The target was a DUF5667 domain-containing protein from an Acidobacteriota bacterium.

Target sequence: MTIITPLCLFGQDKNQPSAAEEAVKASLTDQEWALVDKEGNPVKRVRKLLDIAAYRLGQAQMFTAREQYSEASSLLESYTTIISYTMDLIDRLPENERKRQRSAYKEFDVQVRKQLQTLQELKRNLPVDNQAIENALFTAQRLRIIALNRFSGAEIIKVPEEKP

Starting nanobody, numbered sequentially: QVQLVESGGGLVQAGASLRLSCAASGSTSDGPRIFYGWYRQAPGKQRELVAAIFEEIGLRNYADSVKGRFTISRDRAKNMVYLQMNSLKPEDTAVYYCNFLSLESDEADRSWGQGTQVTVSS

Predicted starting complex, target first:
């Protein structure tokens, strides 16, 4: 008798996607996900994700300038989802990848820090109380500080508290 | 400032093919870290992404409505981006625009050119 005890209960760790992975799959195109998923080098995978996130942000700027605010908001939600997944991916790297993990944290901080001015500009240019830009800016600020502290091995900057 | 000039539009019957070209003039940061995109705007509709190419990771994205019919490509030597449009439908009628985003700098074309008109009659 082939009774399948629920596969999700026995497929933990190896085949159980995080909540961030499920969200990012819904946020990426099939081809984007395929390029990320096929990349076996974790630092290169992180770079691909950060490049796609930067593209979402640039598109949000272009659509904001055209007053296409709904499209800009969707792109910012995608940006937030992508950088959150990227951090989760880096956090989950195994012990034998620790040197690559530090490199990935550094890459995350460097790339996302460059984007903070763009996010502030978008906040000024979007309608008041736009939740997508508020979430994107808070998440980017918080996660890149966490990455900086982790790659540095010390608390360089105090991590902002999560919103209630 | 980099200027992008679109060409290759026209009036064609349904089922025909057209190839749009996008010429970049002016110097920009060269390299594989530039997203190029084709966008379109139909009468009474908002502008939408049609296809994008990002050579750094081998990415070619397409809107669902054009998958299998349109192909985006880049000729780096000529600094050209193309959109090959096959099996055209009346729904493809729009002004088509190209645009770019450099990931190495803040250089992005935030203004749109005049575009090229594509009209597909039934």
């Amino acid at each position: 008798m082939t009774i399948i005890t629920p596969l999700c209960l026995f497929g933990q760790d190896k085949n159980q996607p995080s909540a961030a992975e499920e969200a990012v799959k819904a946020s990426l195109t099939d081809q984007e996900w395929a390029l990320v998923d096929k990349e076996g080098n974790p630092v290169k995978r992180v770079r691909k994700l950060l490049d796609i996130a930067a593209y979402r942000l640039g598109q949000a700027q272009m659509f904001t300038a055209r007053e296409q605010y709904s499209e800009a908001s969707s792109l910012l939600e995608s940006y937030t989802t992508i950088i959150s997944y990227t951090m989760d991916l880096i956090d989950r790297l195994p012990e034998n990848e620790r040197k690559r993990q530090r490199s990935a944290y550094k890459e995350f901080d460097v790339q996302v820090r460059k984007q903070l001015q763009t996010l502030q500009e978008l906040k000024r240019n979007l309608p008041v109380d736009n939740q997508a830009i508020e979430n994107a800016l808070f998440t980017a600020q918080r996660l890149r500080i966490i990455a900086l502290n982790r790659f540095s091995g010390a608390e360089i900057i105090k991590v902002p508290e999560e919103k209630p | 400032q980099v200027q992008l000039v679109e060409s290759g539009g026209g009036l064609v019957q349904a089922g025909a093919s057209l190839r749009l070209s996008c010429a970049a003039s002016g110097s920009t940061s060269d390299g594989p870290r530039i997203f190029y995109g084709w966008y379109r705007q139909a009468p009474g509709k908002q502008r939408e992404l049609v296809a994008a190419i990002f050579e750094e990771i081998g990415l070619r994205n397409y809107a669902d409505s054009v998958k299998g019919r349109f192909t985006i490509s880049r000729d780096r030597a000529k600094n050209m981006v193309y959109l090959q449009m096959n099996s055209l439908k009346p729904e493809d009628t729009a002004v088509y625009y190209c645009n770019f985003l450099s990931l190495e700098s803040d250089e992005a074309d935030r203004s749109w050119g005049q575009g090229t008109q594509v009209t597909v009659s039934s």

Binding was never measured; all structures and outcomes described here were computed predictions.

The first mutant, p.Phe35Met, replaced a nanobody CDR1 ring that lay against target Tyr55. The predicted effect relative to the starting design was negative. Met35 still touched Tyr55, as did binder Leu59 now, but binder Ile57 lost target Lys48. Flexible methionine may have supported the tyrosine less firmly.

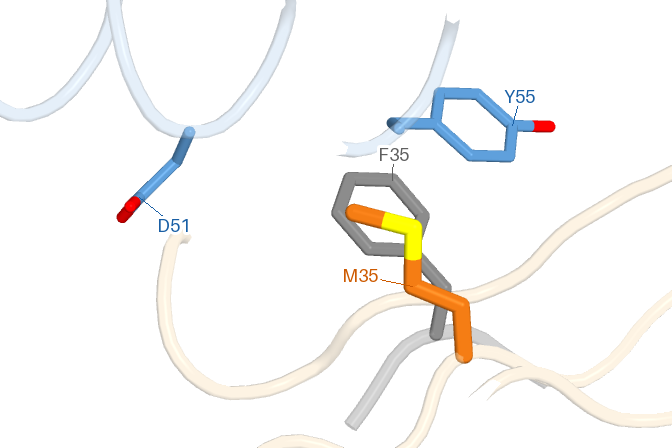
p.Phe35Met beside target Asp51 and Tyr55, with the old side chain gray, the new one orange and target residues blue. Throughout, dashed lines are the polar contacts of just the one model drawn; the text goes by what most predictions agree on, which may be fewer bonds.

In p.Arg33Asp/p.Leu101Phe, the original CDR1 arginine formed a salt bridge with target Asp51, and the CDR3 leucine contacted target Tyr55 and Gly58. The mutant was predicted to bind far more weakly. No reliable complex emerged. Aspartate facing Asp51 would probably be repelled, though the bulkier phenylalanine could also have contributed.

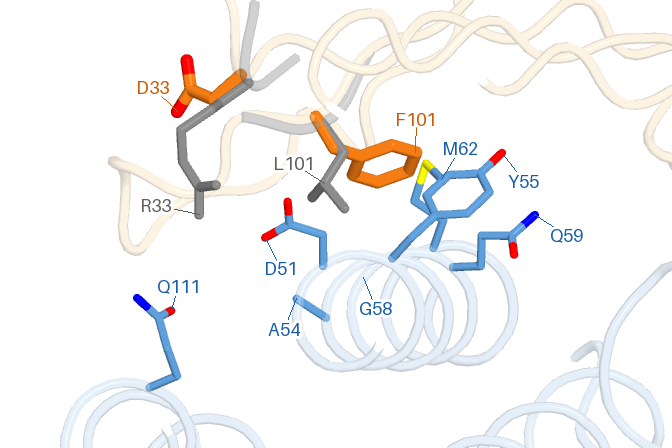
p.Arg33Asp/p.Leu101Phe overlaid on the earlier pose, near target Asp51, Tyr55 and Gly58.

The CDR2 mutations p.Ile57Ser/p.Leu59Arg replaced an isoleucine touching target Leu35, Lys48 and Ile52 and a leucine touching target Gln31, Glu32 and Leu35. The pair was computed to be strongly unfavorable. The nanobody could not be placed confidently, plausibly because two polar side chains now faced a partly hydrophobic patch.

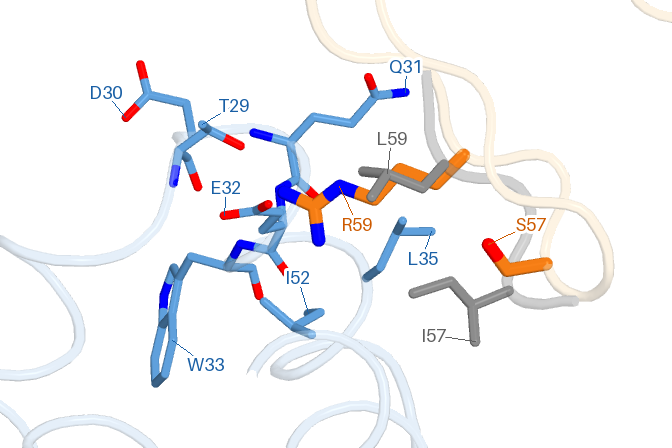
p.Ile57Ser/p.Leu59Arg superimposed on the earlier pose, with target Gln31, Glu32, Leu35 and Ile52.

The mutant p.Arg33Leu/p.Arg60Lys altered both the partner of target Asp51 and a CDR2 residue whose backbone hydrogen-bonded to target Gln31. These changes were expected to hurt badly. The binding mode became uncertain. Lysine retained the charge and backbone groups at position 60, making the missing salt bridge the likelier cause.

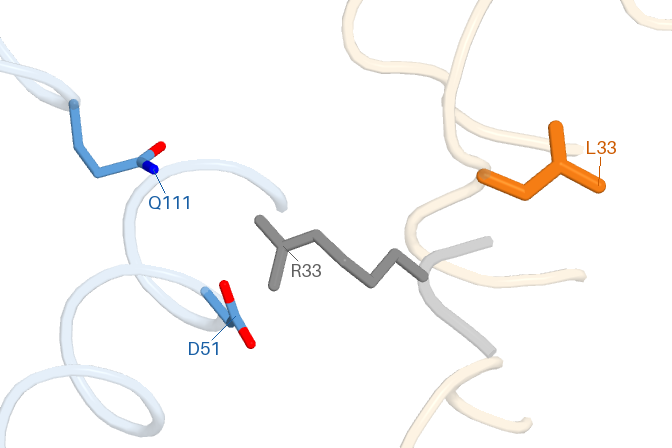
p.Arg33Leu overlaid on the earlier pose, near target Asp51 and Gln111.

In CDR2, p.Phe54Leu/p.Arg60Thr exchanged a ring resting on target Asp51 and the arginine whose backbone bonded to target Gln31. The predicted effect was strongly negative. No dependable pose was found. Reduced packing or a loop distorted by branched threonine could have been responsible; the two were not separated.

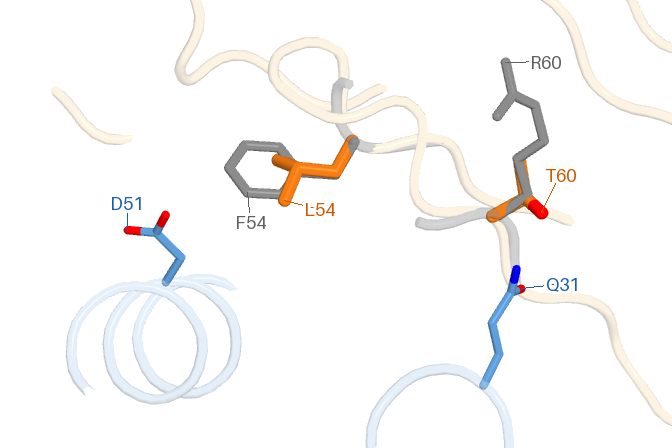
p.Phe54Leu/p.Arg60Thr laid over the earlier pose, with target Gln31 and Asp51.

The mutation p.Asp109Gly removed a CDR3 side chain that only grazed target Met62. This mutant was predicted to bind more tightly and became the running best. Gly109 was equally marginal at the interface, so contacts did not explain the gain. Greater backbone freedom or the loss of a charge may have suited the loop.

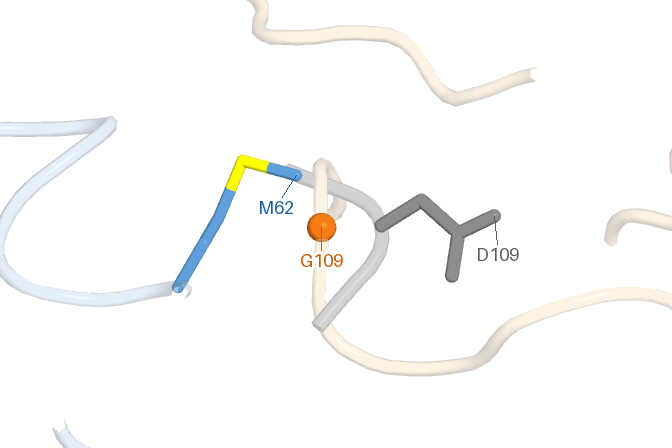
p.Asp109Gly beside target Met62.

On that background, p.Asp30Pro/p.Leu59Ile changed a CDR1 residue with no consistent target contact and the leucine against target Gln31, Glu32 and Leu35. The combination was computed to be highly unfavorable. Pro30 remained unengaged, while Ile59 touched target Glu32 and Ile52, losing Gln31 and Leu35. Binder Gly58 gained a backbone hydrogen bond to target Gln31, and binder Glu56 no longer sat near the like-charged target Asp51. Altered packing at position 59 or a stiffened CDR1 may have outweighed these apparent benefits.

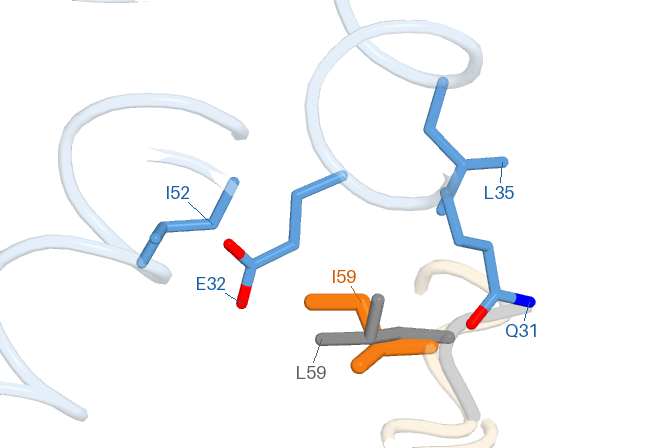
p.Leu59Ile among target Gln31, Glu32, Leu35 and Ile52.

The mutant p.Phe35Ile/p.Leu101Gln replaced two residues that contacted target Tyr55, the leucine also reaching target Gly58. The predicted effect was positive, and both mutations joined p.Asp109Gly in the running best. Ile35 and Gln101 preserved those contacts, and Gln101 added a hydrogen bond to the backbone of target Ala54. Binder Tyr39, Ile57 and Trp112 lost contact with target Gln59, Lys48 and Met62, respectively. The new bond offered a plausible explanation, but neither mutation was tested alone.

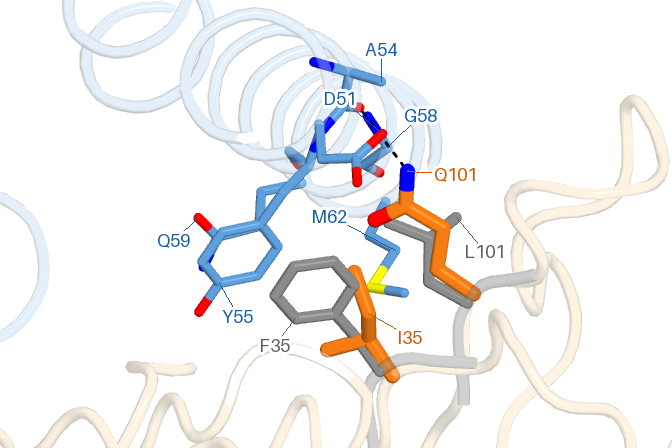
p.Phe35Ile/p.Leu101Gln around target Ala54, Tyr55 and Gly58.

Next, p.Leu59Arg alone replaced the leucine, which by then touched target Gln31, Glu32, Leu35 and Tyr55. Binding was predicted to be much weaker than for the running best. No credible pose remained. Despite the nearby acidic Glu32, the site appeared to need compact nonpolar packing more than a long, charged side chain.

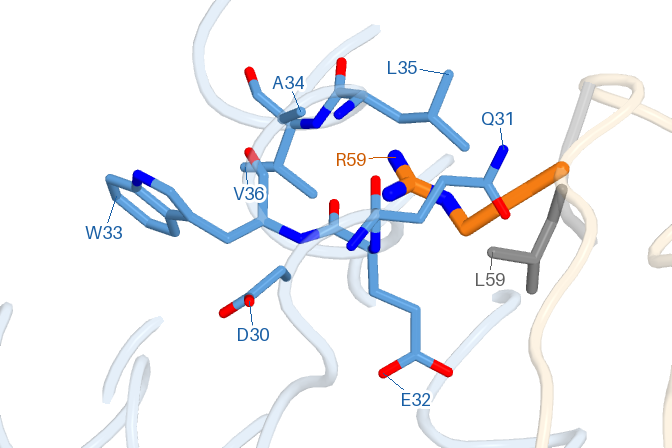
p.Leu59Arg overlaid on the earlier pose, near target Gln31, Glu32 and Leu35.

With p.Ile35Met, the CDR1 contact to target Tyr55 was varied again. The substitution was expected to hurt. Met35 kept that contact and binder Ile57 regained target Lys48, but binder Leu59 lost target Gln31. Methionine had now fared worse than both phenylalanine and isoleucine, suggesting a preference for a less flexible side chain.

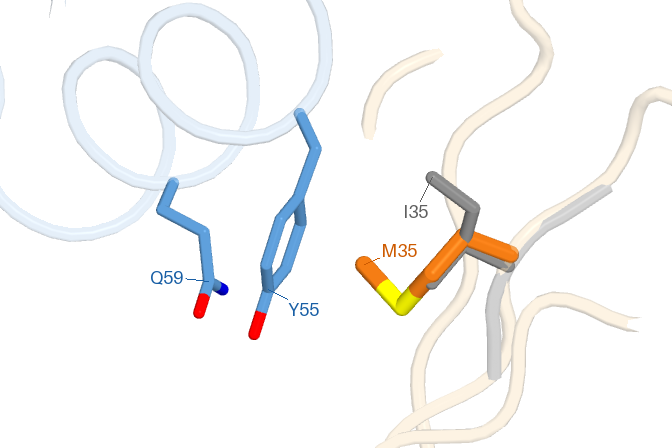
p.Ile35Met beside target Tyr55 and Gln59.

The mutation p.Arg33Gln neutralized the arginine that paired with target Asp51 but also lay near the positive charge of target Arg47. It was computed to be very unfavorable. The complex could not be modelled confidently, implying that the salt bridge mattered more than any relief from repulsion.

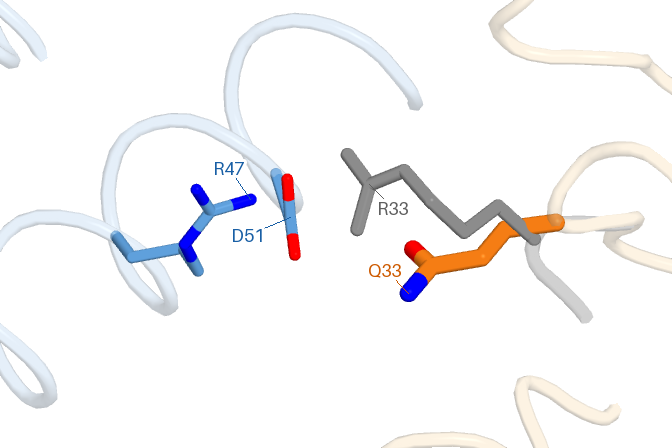
p.Arg33Gln superimposed on the earlier pose, with target Arg47 and Asp51.

In p.Arg33Thr, a short, hydroxyl-bearing residue replaced the same partner of target Asp51. The predicted effect was severely negative. The pose was again unresolved. Every mutant lacking Arg33 had behaved this way, consistent with a need for its reach and positive charge.

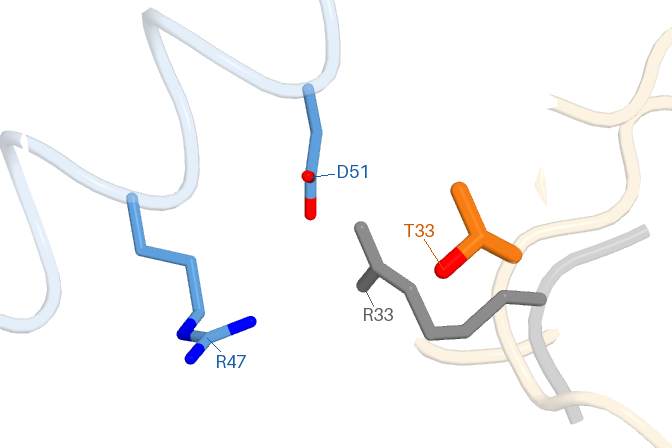
p.Arg33Thr laid over the earlier pose, with target Arg47 and Asp51.

In CDR3, p.Asn99Lys lengthened a side chain that nestled against target Met62. The mutant was predicted to bind more weakly. Lys99 still touched Met62, so the contacts gave no clear reason, although a charge beside the nonpolar methionine may have been costly.

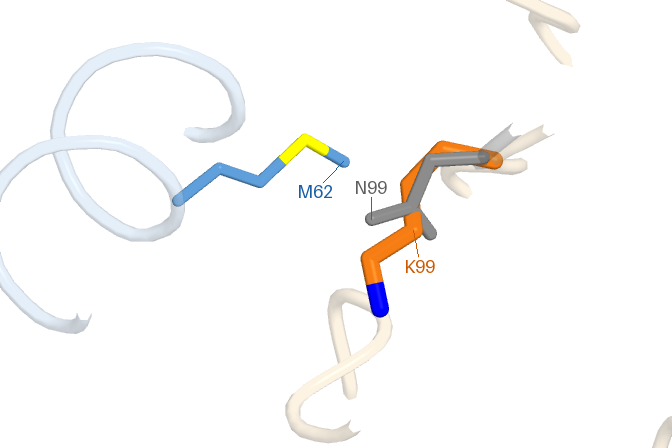
p.Asn99Lys beside target Met62.

Also in CDR3, p.Leu103Ser/p.Asp106Arg changed a leucine lying on target Asp51 and Ala54 and an aspartate that brushed target Gln61 and Thr118. Together they were expected to hurt substantially. No trustworthy placement was obtained. Serine probably gave up useful packing, but the charge reversal could not be excluded as a cause.

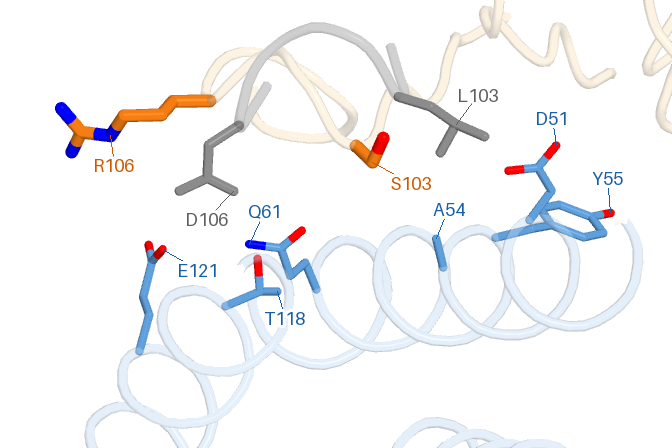
p.Leu103Ser/p.Asp106Arg overlaid on the earlier pose, near target Asp51, Ala54, Gln61 and Thr118.

The mutant p.Leu59Asn/p.Asp106Tyr replaced the leucine contacting target Gln31, Glu32, Leu35 and Tyr55, along with the peripheral aspartate near target Gln61 and Thr118. Much weaker binding was predicted. The nanobody had no well-defined position on the target. Asparagine's polarity may have spoiled the fit, in keeping with the other losses of Leu59, although Tyr106 might have shared responsibility.

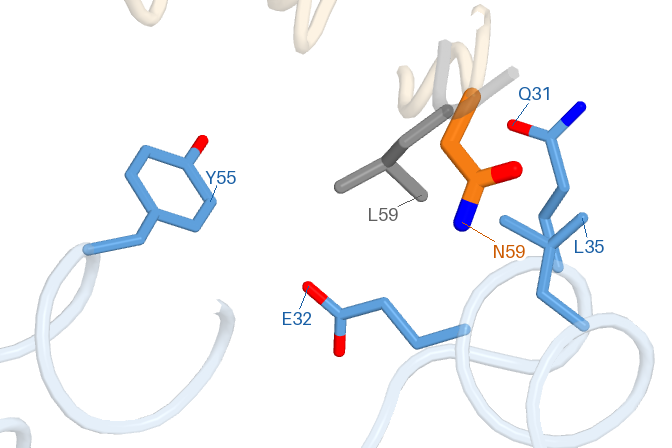
p.Leu59Asn superimposed on the earlier pose, with target Gln31, Glu32, Leu35 and Tyr55.

In CDR2, p.Asn61Arg replaced an asparagine that packed against and hydrogen-bonded to target Thr29 and Glu32. The change was computed to be strongly unfavorable. No convincing complex resulted. Arginine was probably too long to reproduce those close-range bonds, even though its charge complemented Glu32.

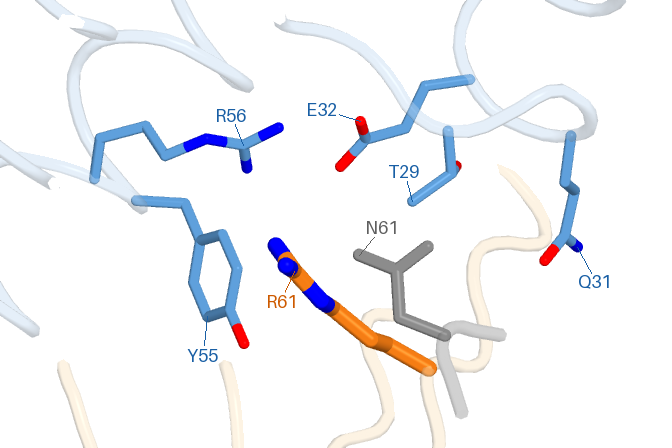
p.Asn61Arg near target Thr29, Gln31 and Glu32.

The best design overall was p.Phe35Ile/p.Leu101Gln/p.Asp109Gly. It had a confidently modelled interface and was predicted to bind far more tightly than the starting nanobody.

Final sequence: QVQLVESGGGLVQAGASLRLSCAASGSTSDGPRIIYGWYRQAPGKQRELVAAIFEEIGLRNYADSVKGRFTISRDRAKNMVYLQMNSLKPEDTAVYYCNFQSLESDEAGRSWGQGTQVTVSS

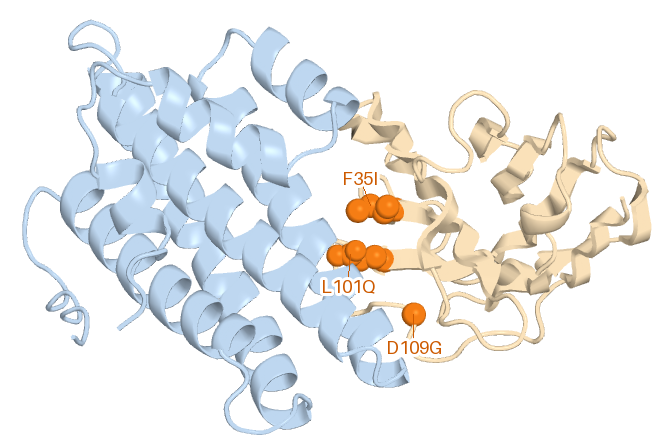
The final complex, with the target pale blue, the binder pale orange and side chains differing from the start shown as orange spheres.

For this target, the predictions favored three side chains most clearly: Arg33 for a salt bridge to target Asp51, Leu59 for packing against target Gln31, Glu32, Leu35 and Tyr55, and compact, polar Asn61 for hydrogen bonds to target Thr29 and Glu32. Around target Tyr55, they favored branched, nonpolar Ile35 together with Gln101, which also bonded to the target backbone. Small, neutral Asn99 and Gly109 were preferred near target Met62.

Evidence for retaining hydrophobic Phe54, Ile57 and Leu103 came only from double mutants. Other binder contacts were never varied, including the Arg110 salt bridge to target Glu121 and those from framework Tyr39, Gln41, Gln46, Arg47 and Trp112 to target Met62, Phe63, Arg66 and Gln68. The predictions argued against neutral or acidic residues at binder position 33, methionine at 35, and long basic side chains at 59, 61 or 99, even where an acidic target residue lay nearby.